Side-chain replacements in a minibinder against a transglycosylase SLT domain

The target was a transglycosylase SLT domain-containing protein from Candidatus Levybacteria.

Target sequence: MPALVQQADSTGYDEIYKQAGEKYGVPWQILYGLHLTETGQRDGVIYNGQGSGARGPMQFMPGTFIAYAADGDGDGVPNIDNAKDAIYTAANYLAKHGSLNNGLRSYGGNTPGVLSAARTKGFDQ

Starting binder sequence: QLSPEIRRDVERKVRLIEAFLRGNPEFSIDGVAEMFLAVARKNGIDFSRSDVRRIVERVRSESGGVYDVQRIWRELLKLL

All structures here were computed, and the binding outcomes are predictions drawn from their interfaces, not measurements.

The first round made the replacement L16G in the binder's first helix, where the leucine lay against the target's I66. Recognition of the target was predicted to deteriorate sharply, and the variant could not be placed reliably. Glycine removes a hydrophobic side chain and tends to destabilize helices, and either effect could have been responsible.

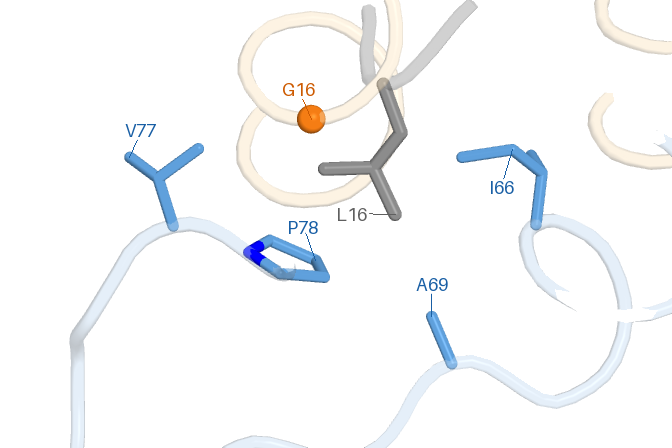
L16G beside target I66, A69, V77 and P78, with the old side chain in gray, the new one in orange and target residues in blue. In every panel, a dashed line is a polar contact in that particular model; some don't hold up in repeat predictions, and the text doesn't count them.

Round two paired F20A with K42S. The phenylalanine had rested on target P62, and the lysine, in the second helix, on target A67 and Y68. In terms of predicted binding, this was a long step backward from the starting design. A20 only grazed I66 and S42 reached just A67, while binder N24 lost its hydrogen bond to target R55 and binder V39 came off A67. Shortening both side chains probably left too little surface buried.

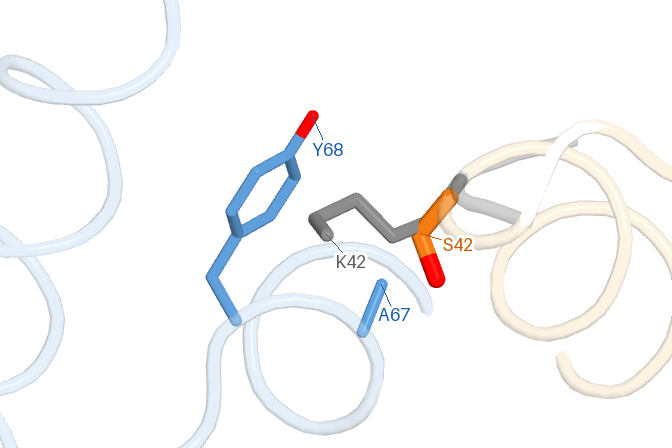
K42S near target A67 and Y68.

Round three combined L16W, I17Y, A19F and N24W. L16 and I17 had touched target I66, A19 had brushed target V77, and N24 had bonded to R55. With these present, the modelled hold loosened greatly, and no dependable bound arrangement emerged. Four new aromatic rings may have crowded the interface, but none could be blamed individually.

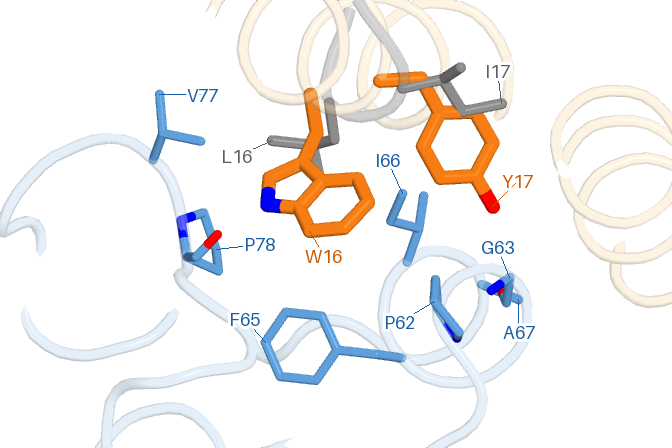
L16W and I17Y, overlaid on the earlier pose, near target P62, I66, A67, V77 and P78.

Round four tried I17L, at a first-helix isoleucine that leaned on target I66. Binding was predicted to be better, and this became the current lead. L17 still met I66 and binder F20 now joined it, although binder L16 eased away and binder K13 lost its hydrogen bond to the backbone of target A67. Leucine's different branching may have suited these surroundings, but such mixed contacts did not clearly explain the gain.

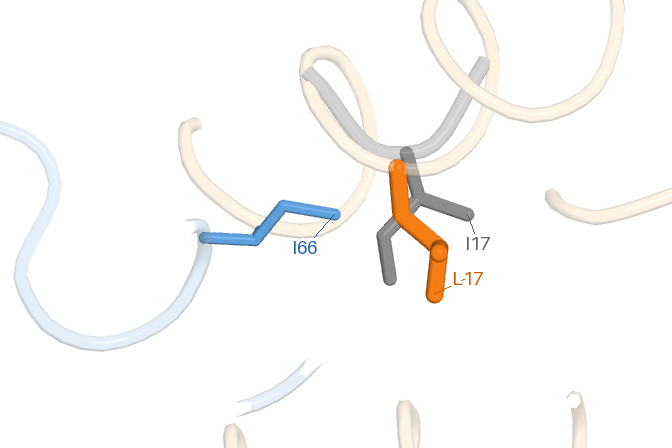
I17L beside target I66.

Round five brought R12L, K13V, F27H and V39I. R12 had skimmed target D71, K13 and V39 had both contacted I66 and A67, and F27, in a loop, had covered P62. Predicted recognition deteriorated badly against the current lead, leaving the binder's position uncertain. Losing the lysine's reach was one plausible cause among several.

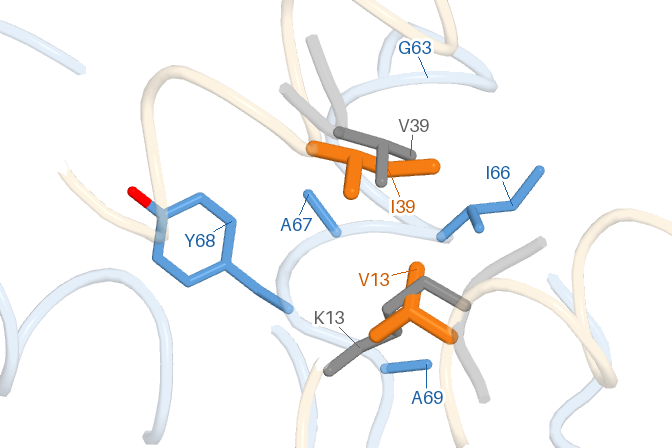
K13V and V39I near target G63, I66, A67, Y68 and A69.

Round six made R12Y, L16F, F27E and V39H. R12 had been at the fringe of target D71, L16 lightly against I66, A69, V77 and P78, F27 on P62, and V39 on I66 and A67. The set was a large step backward in computed binding and gave no trustworthy complex. A polar histidine or a bulky phenylalanine might have fitted this hydrophobic patch poorly, though neither was tested alone.

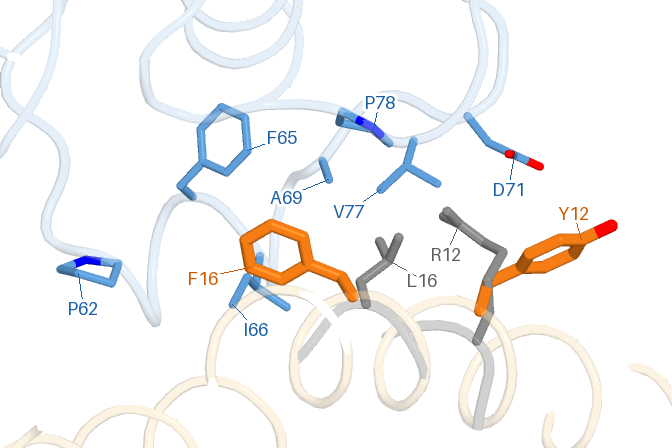
L16F and R12Y, overlaid on the earlier pose, near target I66, A69, D71, V77 and P78.

Round seven paired R12Y with N24R, replacing the arginine that brushed target D71 and the loop asparagine that bonded to target R55. The hold was predicted to loosen. Y12 made only glancing contact with target G76 and P78, and binder F27 left P62. R24 put a positive charge close to R55, so repulsion in place of a hydrogen bond probably contributed.

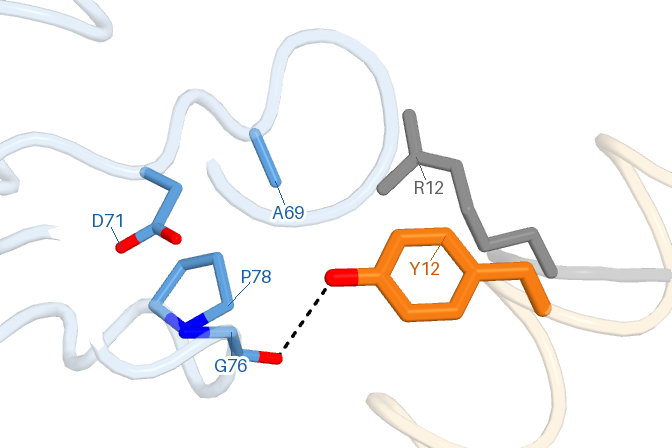
R12Y near target A69, D71, G76 and P78.

Round eight introduced F27T and V39Y, where the phenylalanine had met target P62 and the valine I66 and A67. Binding was expected to be much poorer, and the model found no convincing placement. Tyrosine may have been too large for the valine's space, although the ring at 27 was lost at the same time.

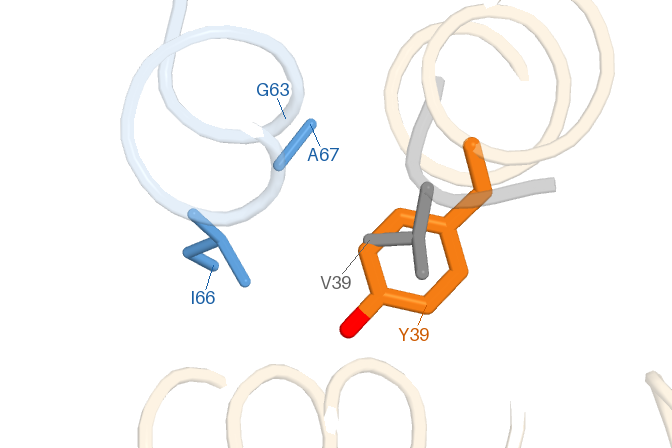
V39Y near target G63, I66 and A67.

Round nine tested K13F alone, at the first-helix lysine lying across target I66 and A67. Modelled recognition deteriorated steeply, with no well-defined complex. Lysine offers a slender, flexible hydrocarbon stem with a hydrogen-bond donor at its tip, and a rigid ring presumably could not stand in for it.

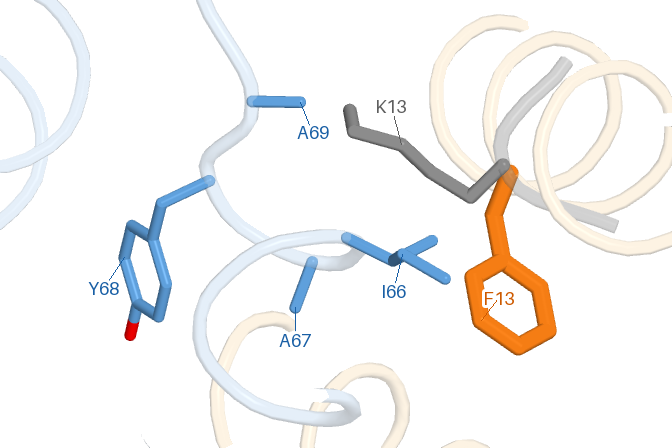
K13F near target I66, A67, Y68 and A69.

Round ten made F20W, where the phenylalanine bridged target P62 and I66. In predicted binding this fell far behind the current lead, and the docking became unreliable. Since tryptophan is also aromatic, the likely trouble was its size and shape.

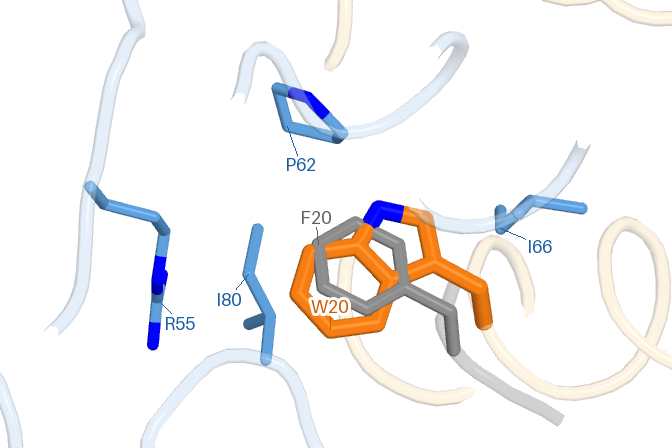
F20W near target R55, P62, I66 and I80.

Round eleven combined L17K, F20E, A38V and K42Q. L17 had contacted target I66, F20 both P62 and I66, A38 G63, and K42 A67 and Y68. The computed hold loosened drastically, and no credible binding mode remained. Putting two charges against a nonpolar patch was the likeliest cause, since charged groups are costly to strip of water.

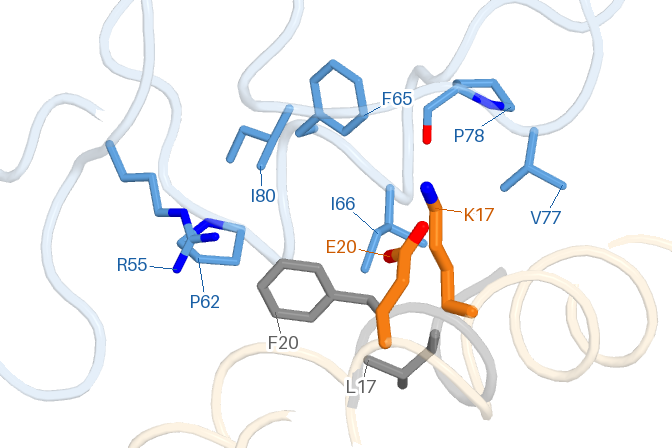
F20E and L17K, overlaid on the earlier pose, near target R55, P62, F65 and I66.

Round twelve paired A19R with K42Y. The alanine had no consistent target contact, and the lysine lay along target A67 and Y68. Binding was predicted to be better, and both replacements joined I17L in the current lead. R19 reached target V77, Y42 kept both of the lysine's partners, and binder K13 regained its bond to the A67 backbone. The longer arginine and broader tyrosine probably covered more of the target, but their contributions could not be separated.

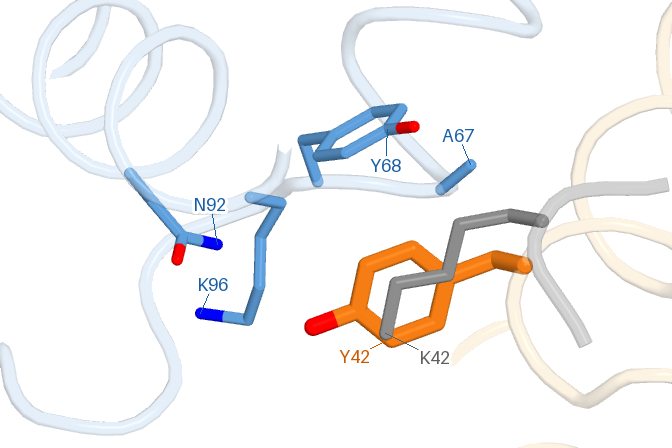
K42Y near target A67, Y68, N92 and K96.

Round thirteen tried L16Y, at a leucine now resting on target P78. Recognition was predicted to deteriorate. Y16 still met P78, but binder R12 lost the contact it now had with D71, and binder K13 came off I66. The larger ring apparently disturbed its neighbours along the helix without finding a new partner.

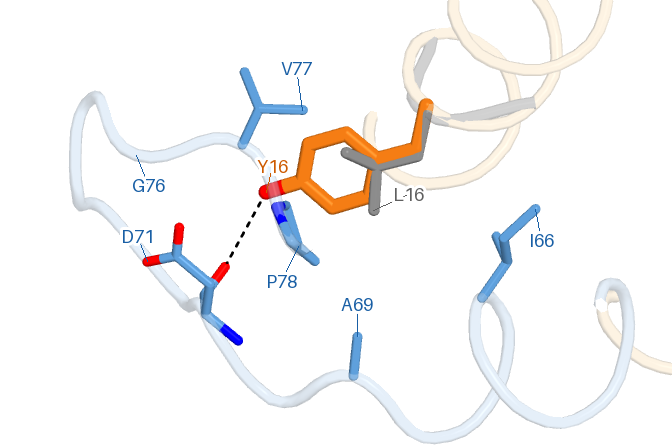
L16Y near target I66, A69, D71, V77 and P78.

Round fourteen made I6M, L17I, M35L and Y42S. I6 had no regular target contact, L17 touched I66, M35 in the second helix spanned P62 and G63, and Y42 covered A67 and Y68. For modelled binding, this was a step backward. M6 stayed clear of the target and I17 kept I66, but L35 retained only P62, S42 hardly reached A67, and binder R12 left D71. As in round two, serine at 42 accompanied a loss, suggesting that this position needed more reach.

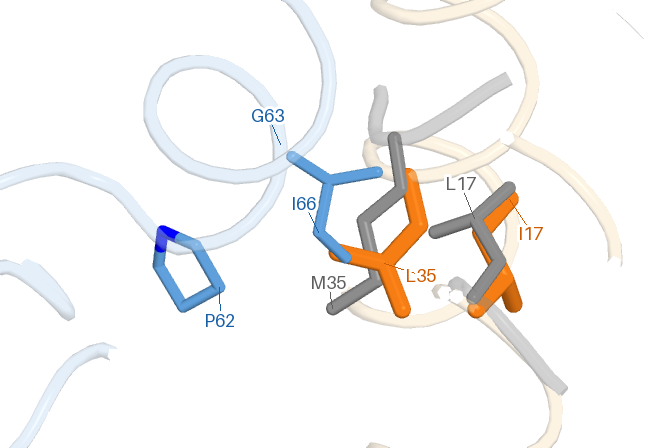
M35L and L17I near target P62, G63 and I66.

Round fifteen paired R12E with R60K. R12 lay against target D71, while R60, in the third helix, made no lasting target contact. The predicted hold stayed about the same, and the current lead was kept. Neither new residue engaged the target steadily, so the contact with D71 seemed dispensable, even when the charge at 12 was reversed.

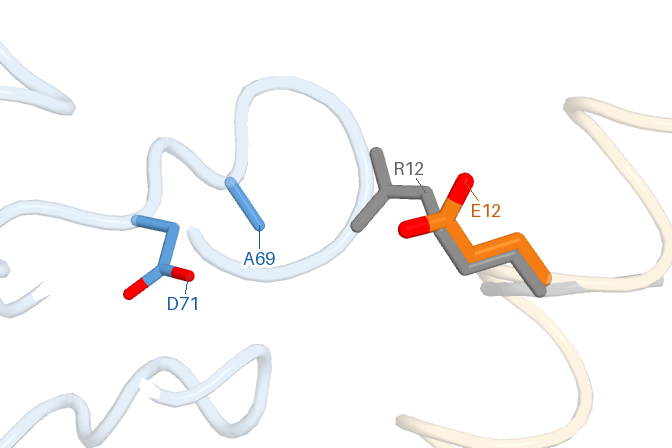
R12E near target A69 and D71.

Round sixteen tested K13H, where the lysine touched target I66 and A67 and bonded to the A67 backbone. Binding was expected to be far poorer. H13 preserved the bond and the A67 contact but lost I66, and binder R12 left D71. Together with K13F, this suggested that lysine's length, flexibility or charge mattered beyond the hydrogen bond.

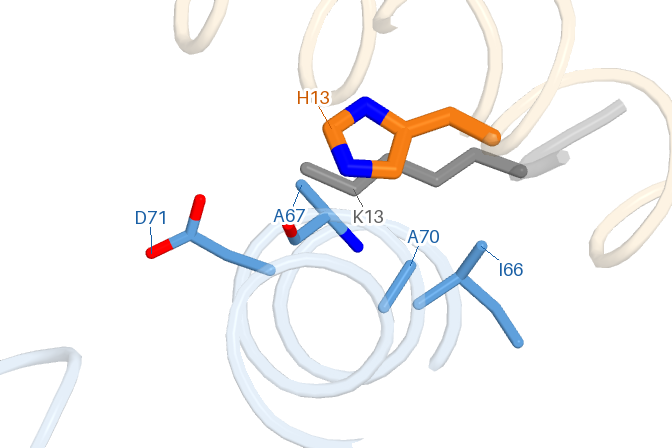
K13H near target I66, A67, A70 and D71.

Round seventeen combined L17I, F27E, A38L and L77E. L17 had contacted target I66, F27 P62 and A38 G63, while the binder's L77, in the fourth helix, had no steady partner on the target. Predicted recognition improved, and all four went into the current lead. I17 stayed on I66, L38 lay on G63, neither glutamate held a target contact, and binder Y42 gained a hydrogen bond to target N92. Meanwhile the binder gave up F20's contact with I66, M35's with P62 and N24's bond to R55. Leucine may have filled the space over glycine better than alanine, but no replacement could be credited alone. The result did show that the ring at 27 was not essential here.

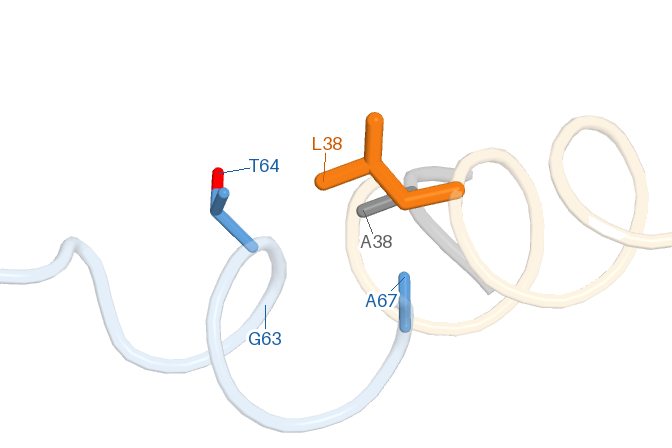
A38L near target G63, T64 and A67.

That design was the best overall, with a confidently modelled interface and far better predicted binding than the start. It carried A19R, F27E, A38L, K42Y and L77E, with position 17 back to isoleucine.

Final binder sequence: QLSPEIRRDVERKVRLIERFLRGNPEESIDGVAEMFLLVARYNGIDFSRSDVRRIVERVRSESGGVYDVQRIWRELEKLL

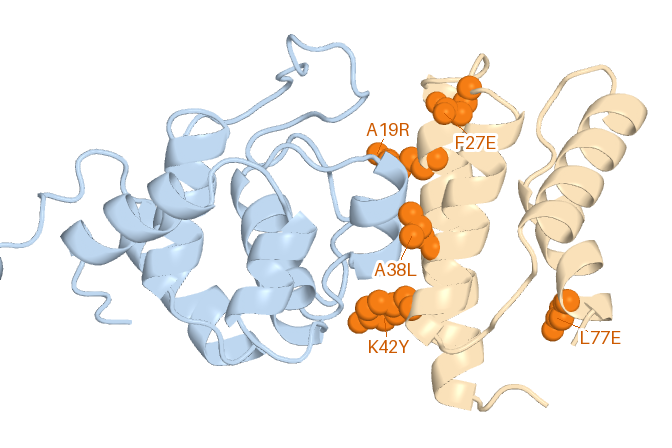
The final complex, with the target in pale blue, the binder in pale orange and side chains that differ from the start as orange spheres.

For this target, the predictions favored a binder whose first two helices closely covered the largely nonpolar helical stretch from target P62 to Y68. On the first helix, that meant lysine at 13 across I66 and A67 and bonded to the A67 backbone, leucine at 16 against I66 and P78, isoleucine or leucine at 17 on I66, and phenylalanine at 20 on P62. Arginine at 19 extended the coverage to target V77. On the second helix, the best design had methionine at 35 and leucine at 38 over G63, a compact valine at 39 on A67, and tyrosine at 42 reaching A67, Y68, K96 and N92. Binder positions 12 and 27 could accept glutamate, although R12 ended up bonded to the backbone of target A69.

The predictions argued against rings at binder position 13, glycine or aromatics at 16, and tryptophan at 20. On the weaker evidence of combined replacements, they also disfavored charges at 17 and 20, alanine at 20, larger residues at 39, serine at 42, and a positive charge at 24 facing target R55.